User: How can a nanobody grip a surface crowded with acidic side chains, with only a small hydrophobic patch and a strand edge to hold? That is the problem at this site on archaeal DNA-directed RNA polymerase subunit Rpo11.

Target: MELQLLDKDKDSIRIQLLDADMTLVQPIINELIKDEGVDEVRHITGHPELDLPVLSIKVNNGKPQTALKRAAKTLSNEYKEALENLK

Starting nanobody: QLQLVESGGGLVQAGGSMRLSCAASGTLSINSMGWHRQAPGKQRELVARIVEKVTRYDDSVKGRFTISRDNTKNTVYLQMNSLKVEDTAVYYCAATVWLQTGGTYRRADYWGQGTQVTVSS

Backbone model:
Amino acid sequence: MELQLLDKDKDSIRIQLLDADMTLVQPIINELIKDEGVDEVRHITGHPELDLPVLSIKVNNGKPQTALKRAAKTLSNEYKEALENLK
Amino acid sequence: QLQLVESGGGLVQAGGSMRLSCAASGTLSINSMGWHRQAPGKQRELVARIVEKVTRYDDSVKGRFTISRDNTKNTVYLQMNSLKVEDTAVYYCAATVWLQTGGTYRRADYWGQGTQVTVSS
Repeated sequence: MELQLLDKDKDSIRIQLLDADMTLVQPIINELIKDEGVDEVRHITGHPELDLPVLSIKVNNGKPQTALKRAAKTLSNEYKEALENLK
Repeated sequence: QLQLVESGGGLVQAGGSMRLSCAASGTLSINSMGWHRQAPGKQRELVARIVEKVTRYDDSVKGRFTISRDNTKNTVYLQMNSLKVEDTAVYYCAATVWLQTGGTYRRADYWGQGTQVTVSS
């Protein structure tokens, strides 16, 4: 999955998801809303054939890109554990 | 809307134990619940929080306080053991809800009215 930075402030970041779909975006949102440092998550979709989704994250502590990294890492670990259980 | 109702506070001797309860009512889905406290002249501070099964405690209460949640009743408990005079404070129940409007998720925190805990020497 490729990301493009659209905007970055002290407590917020907006990124465009260059090759993502809903099956990837929603799990990331679900992990972000569990993070105590996250105050707002915005998922902006345009026309499905013309626009790429945008994810906006606002935090109350630390840096927004760090919150995104934590969410992605947690998801990666959960998928690893699920695969190990399927033997 | 979400309402939080606390119970169980009061007066207790140092070294004693007390259990606080907080029942949440309303139609909103609760992401996390916890307890904060505010001593006279101090800022409100986190005591304990529970998100699903993961718990977090302030260092000053670790090993003495235990937070638990009954998901079937949307109720959170705080078991306080080995109480000290410095634990004297108003204890507030807190809950976090995520509100969704379109593609936007916003955090909203709800608070109870507070219950006084007084630890006498």

Advisor: All structures and binding effects here are computed, not measured, and may be mistaken. Numbering runs sequentially along each chain, without an antibody scheme.

The binder's CDR3 residues G103, Y105 and R107 form backbone hydrogen bonds with target H43, V41 and D39, while its W98 covers target I33 and V38. Binder arginines pair with target E36 and E40, and binder E52 with target K34.

User: Is G103R+R107H predicted to improve or worsen binding?

Advisor: Worsen it. Both original residues pair with the target strand, and the variant has no reliable placement. Losing glycine's flexibility or arginine's charge could be responsible.

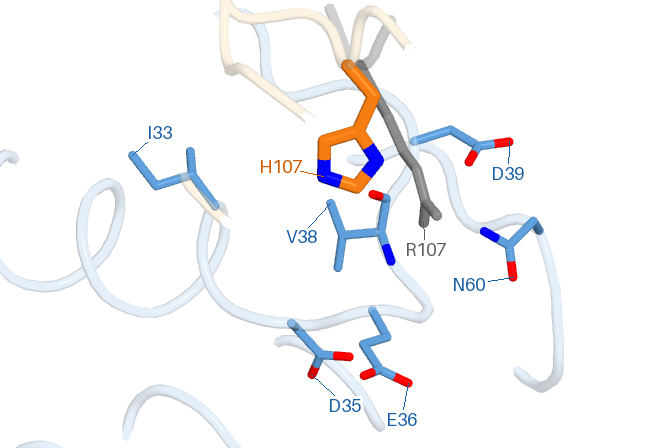
R107H is shown near target E36 and D39, with the old side chain gray, the new one orange and target residues blue. Each close-up shows one of several predicted models, with close polar atoms joined by dashes; the text goes by what most predictions agree on, which may be fewer bonds.

User: Is W98I+Y105F an upgrade?

Advisor: No, a predicted downgrade. Binder W98 and Y105 lie against target I33 and I29, respectively. The new arrangement is uncertain, but isoleucine may cover too little of that hydrophobic patch.

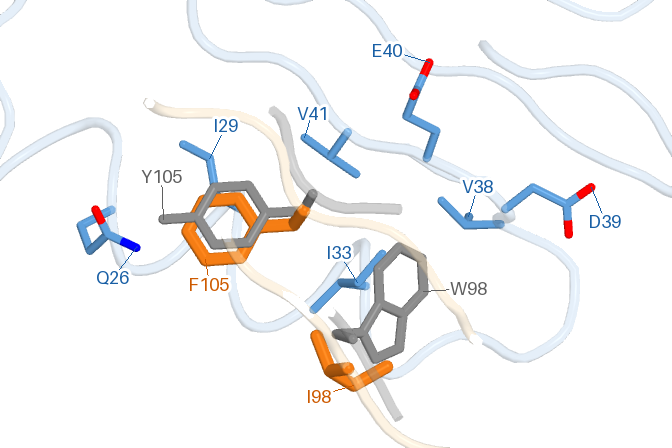
W98I+Y105F is shown with target I29, I33 and V38.

User: Should I expect E52G+R106K to boost binding?

Advisor: No, expect a decline. The original residues form salt bridges with target K34 and E40. Glycine cannot keep the first and lysine might weaken the second, though the variant's contacts are unresolved.

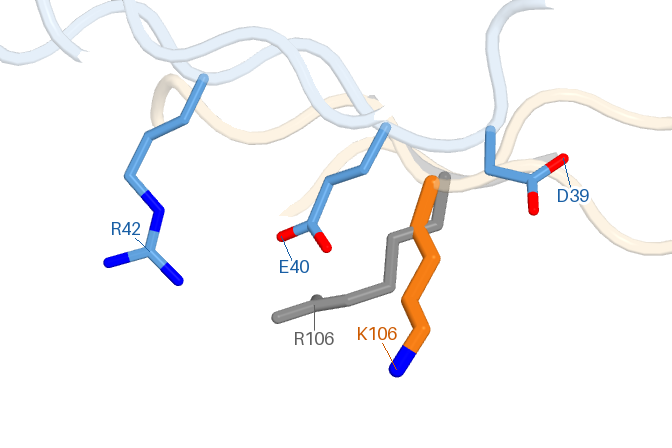
R106K appears beside target D39, E40 and R42.

User: Does E52D+Y105F gain or lose affinity?

Advisor: Neither, by prediction, so the starting design remains the baseline. Binder D52 loses the bridge to target K34, while F105 touches target I29 and I33 and keeps the backbone bond to V41. The tyrosine hydroxyl seems dispensable here.

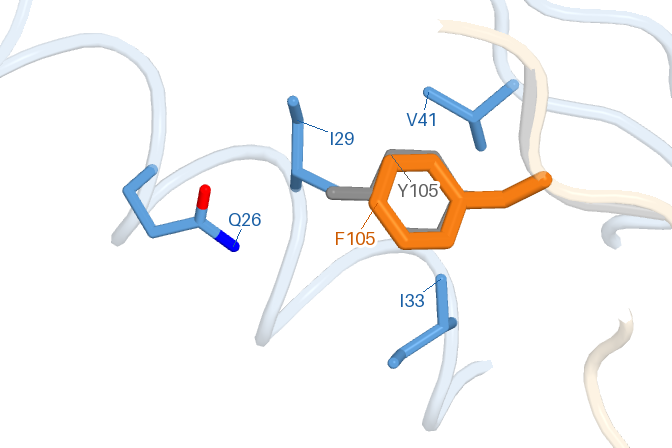
Y105F is shown among target I29, I33 and V41.

User: Does R49T+R107G raise, lower or preserve binding?

Advisor: It lowers predicted binding. Binder R49 pairs with target E36, and binder R107 rests against target D39. No dependable pose emerges, but removing two positive charges plausibly suits this acidic surface poorly.

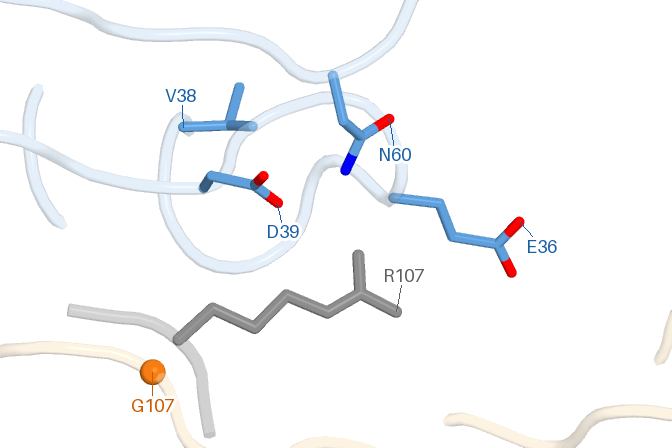
R107G is overlaid on the earlier pose near target E36 and D39.

User: Is binding preserved with K53R+W98Y?

Advisor: Preserved and improved, by prediction, making this the baseline. Binder position 53 has no stable contact before or after. Y98 still touches target I33, trading a hydrogen bond to that residue's backbone for bonds to the backbones of target D35 and V38. That may help, although neither mutation is tested alone.

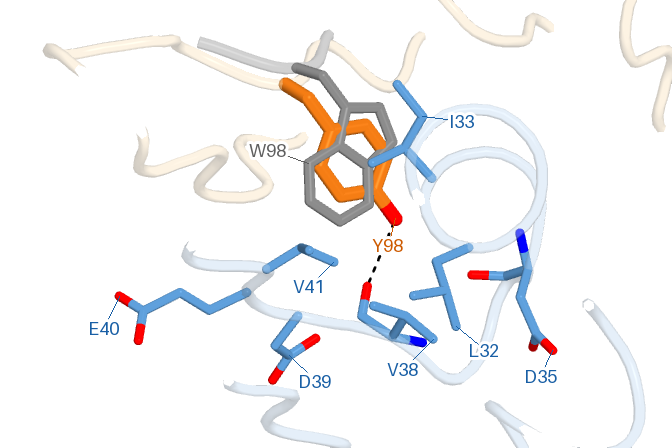
W98Y appears with target I33, D35 and V38.

User: Does E52W+Y98W improve or worsen binding?

Advisor: It is predicted to worsen it greatly. The mutations remove the charge facing target K34 and the tyrosine bonded to target D35 and V38. Where the tryptophans would settle is unclear.

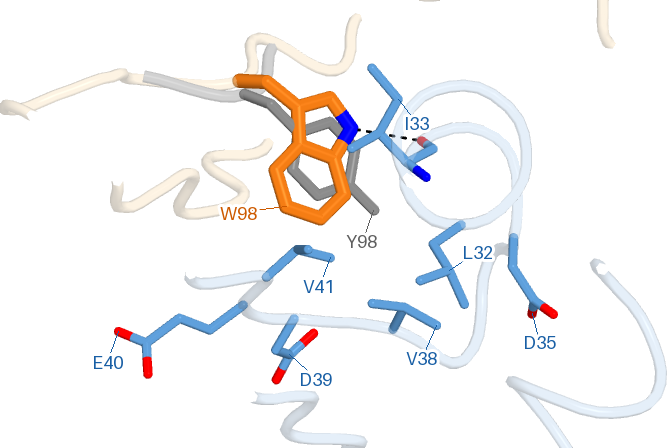
Y98W is shown beside target I33, D35 and V38.

User: Is Y98F+Y105P an upgrade?

Advisor: No, a large predicted downgrade, with no trustworthy pose. Phenylalanine lacks the hydroxyl of binder Y98. Proline lacks a backbone amide hydrogen, so it may break the pairing of binder position 105 with target V41.

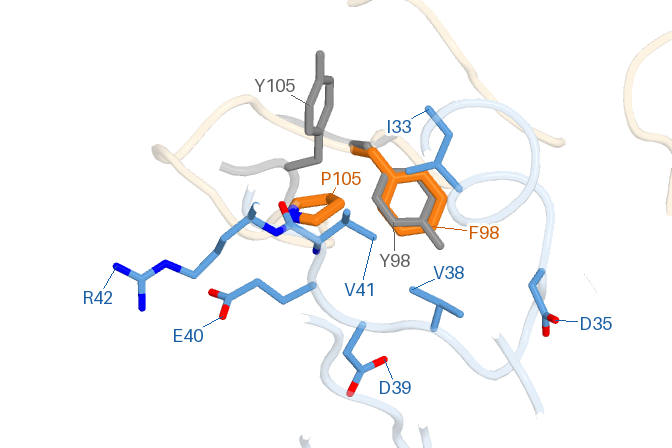
Y98F+Y105P is superimposed on the earlier pose near target I33 and V41.

User: Should I expect E52D+R56Y to boost binding?

Advisor: No, expect no change, and the baseline stays. Binder D52 keeps the salt bridge to target K34, while Y56 loses the one to target E36, suggesting that this second bridge is expendable here.

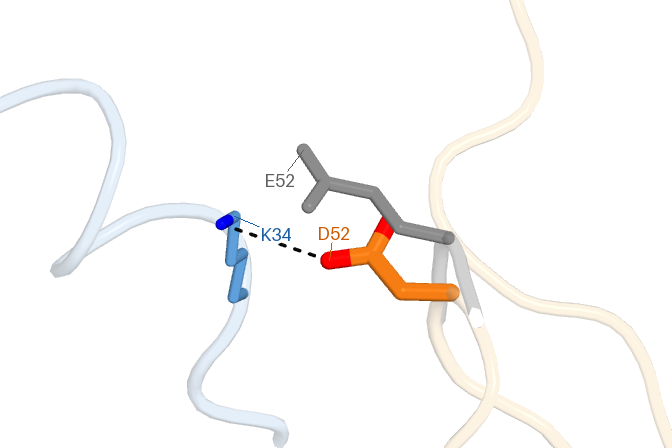
E52D is shown with target K34.

User: Does T104E+R107H gain or lose affinity?

Advisor: It loses a great deal of predicted affinity and cannot be placed reliably. Binder T104 lies against target E40 and R42, and binder R107 against target D39. Adding an acid while removing a positive charge may cause repulsion from this strand.

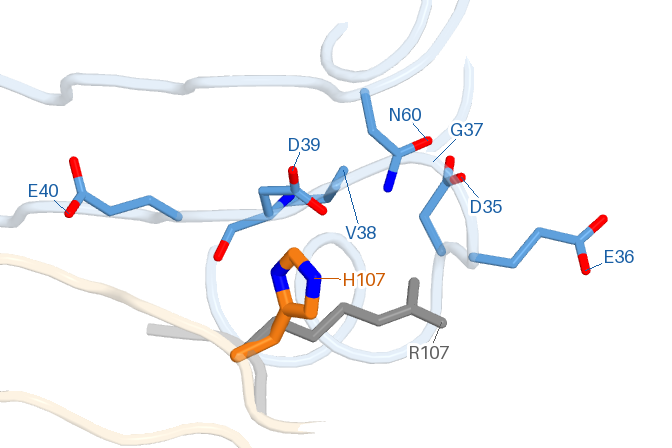
R107H is overlaid on the earlier pose beside target D39 and E40.

User: Does R56K+R107Y raise, lower or preserve binding?

Advisor: It sharply lowers predicted binding. Both arginines contact target E36, and their replacements' contacts are unknown. Every variant replacing binder R107 so far fares worse, which suggests that it matters, though each carries a second mutation.

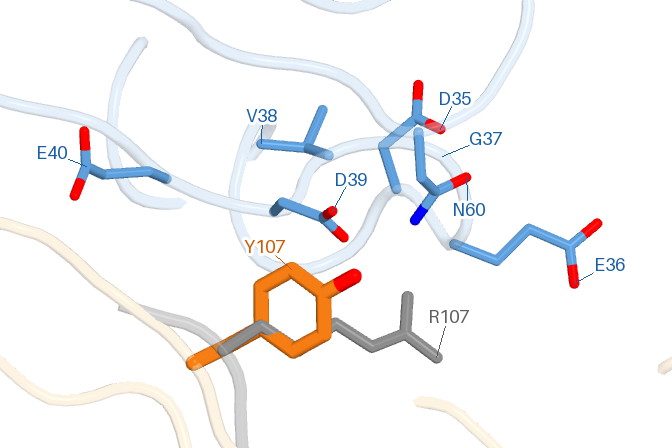
R107Y is laid onto the earlier pose near target E36 and D39.

User: Is binding preserved with E52D+Y98F?

Advisor: Preserved and improved in the prediction, so both mutations join the baseline. Binder D52 still bridges to target K34. F98 gives up tyrosine's hydrogen bonds and nestles against target I33 and V38. A nonpolar ring may suit that patch, since E52D has appeared only in neutral variants before, but its effect is not isolated.

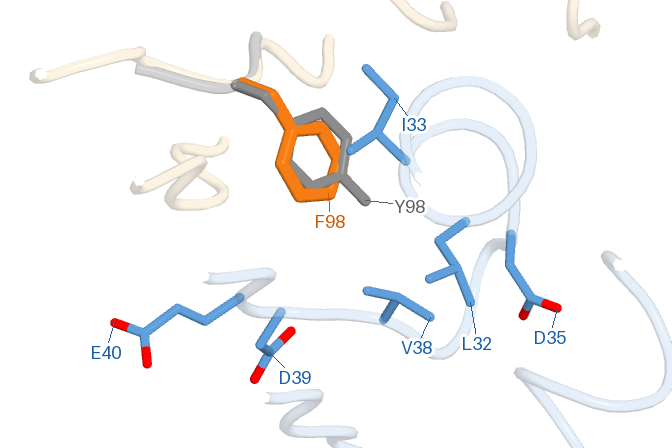
Y98F appears among target I33, D35 and V38.

User: Does V54W+A108T improve or worsen binding?

Advisor: It worsens predicted binding. Neither binder position consistently touches the target before or after, so the contacts offer no explanation.

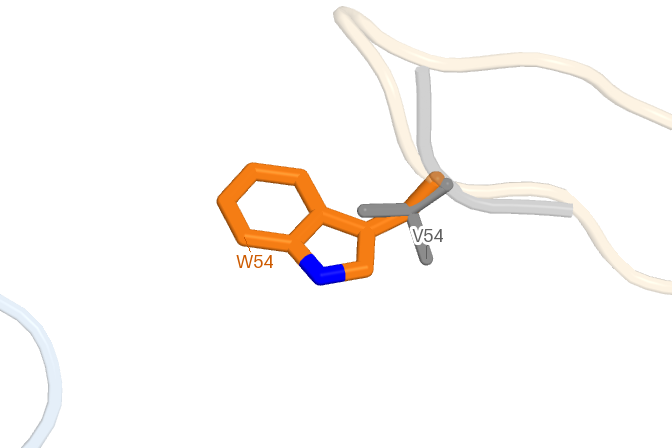
V54W is shown with no target residue close enough to draw.

User: Is V51G+V54W an upgrade?

Advisor: Yes, a predicted upgrade and the new baseline. Binder position 51 loses contact with target K34, but W54 now hydrogen-bonds to that residue's backbone and lies against target E36. Binder R53 gains a salt bridge to target E31 and touches target K34 despite their like charges. Meanwhile, binder D52 loses its salt bridge, and R107 its bond to the target E36 backbone.

Since W54 makes no lasting contact in the previous variant, glycine may let CDR2 shift and bring the ring into reach.

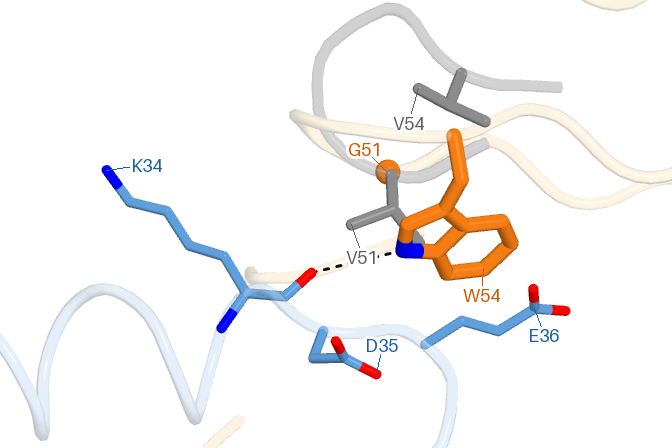
V51G+V54W is shown near target K34 and E36, with the old binder laid onto the new pose.

User: Should I expect R53K+W54V to boost binding?

Advisor: No, expect a steep decline. Binder K53 keeps arginine's bridges to target E31 and E78 but no longer touches target K34. V54 loses both tryptophan contacts, probably because it is too short. Binder R107 regains its bond to target E36, which apparently does not compensate.

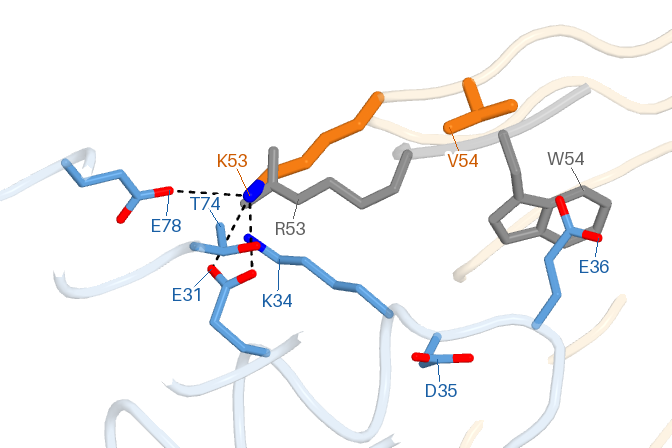
R53K+W54V appears with target E31, K34, E36 and E78.

User: Does Y105I+R106G gain or lose affinity?

Advisor: It is predicted to lose heavily. Binder I105 retains the backbone bond to target V41 but loses tyrosine's hydrogen bond to target Q26 and its contact with I29. Binder G106 only grazes target D39 and E40, and the E40 salt bridge is gone. Backbone pairing alone seems insufficient.

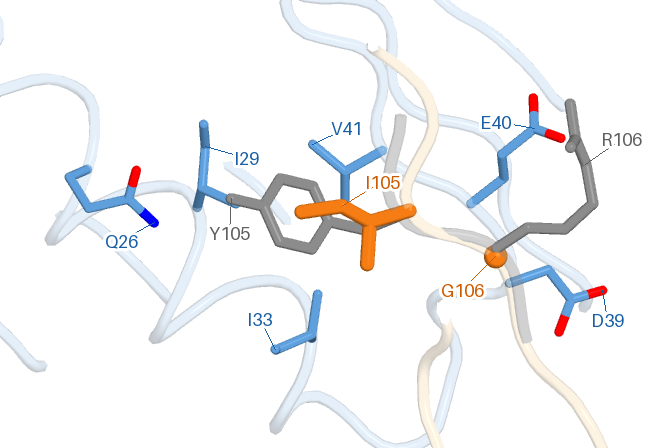
Y105I+R106G is shown with target Q26, I29, E40 and V41.

User: Does D52E+R53K raise, lower or preserve binding?

Advisor: It lowers predicted binding. Binder E52 gains a salt bridge to target K34, but binder K53 loses contact with target E31 and K34, keeping only E78. Arginine's broader charged group may span the two glutamates more reliably.

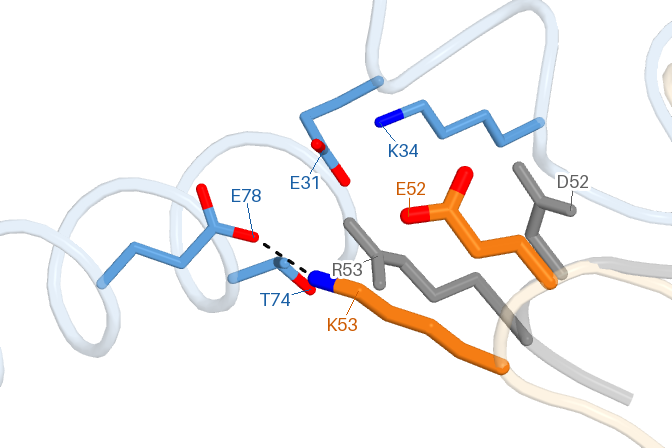
D52E+R53K appears beside target E31, K34 and E78.

User: Which design is best overall?

Advisor: The one carrying V51G+E52D+K53R+V54W+W98F. It is predicted to bind far better than the start, with moderate confidence in its modelled interface.

Final nanobody: QLQLVESGGGLVQAGGSMRLSCAASGTLSINSMGWHRQAPGKQRELVARIGDRWTRYDDSVKGRFTISRDNTKNTVYLQMNSLKVEDTAVYYCAATVFLQTGGTYRRADYWGQGTQVTVSS

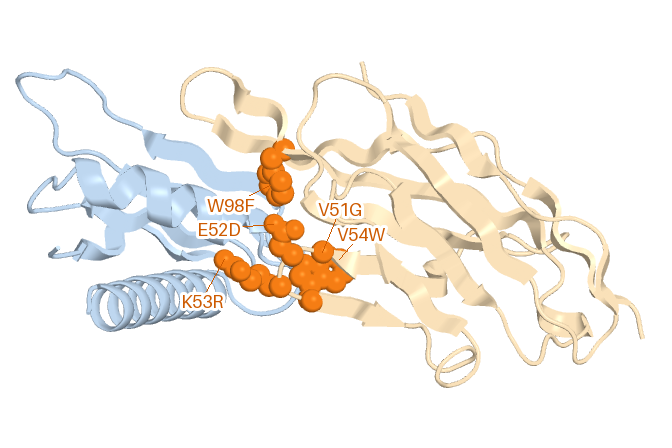
The whole final complex shows the target in pale blue, the binder in pale orange and side chains that differ from the start as orange spheres.

User: What does this target want from a binder?

Advisor: The predictions favor a CDR3 that pairs with the target strand through binder positions 103, 105 and 107. They favor aromatic rings beside it, with binder F98 on target I33 and V38, and tyrosine or perhaps phenylalanine at 105 on target I29. Binder R106 and R107 match the charges of target E40 and D39.

In CDR2, the favored combination has glycine at 51, arginine at 53 reaching target E31 and E78, and tryptophan at 54 against target K34 and E36. Salt bridges from binder positions 52 and 56 look less important.

Because the mutations come in pairs, these individual preferences are inferences. The predictions argue against proline in the pairing strand, aliphatic replacements for the interface aromatics, and making CDR3 less positive where it faces the target's acids.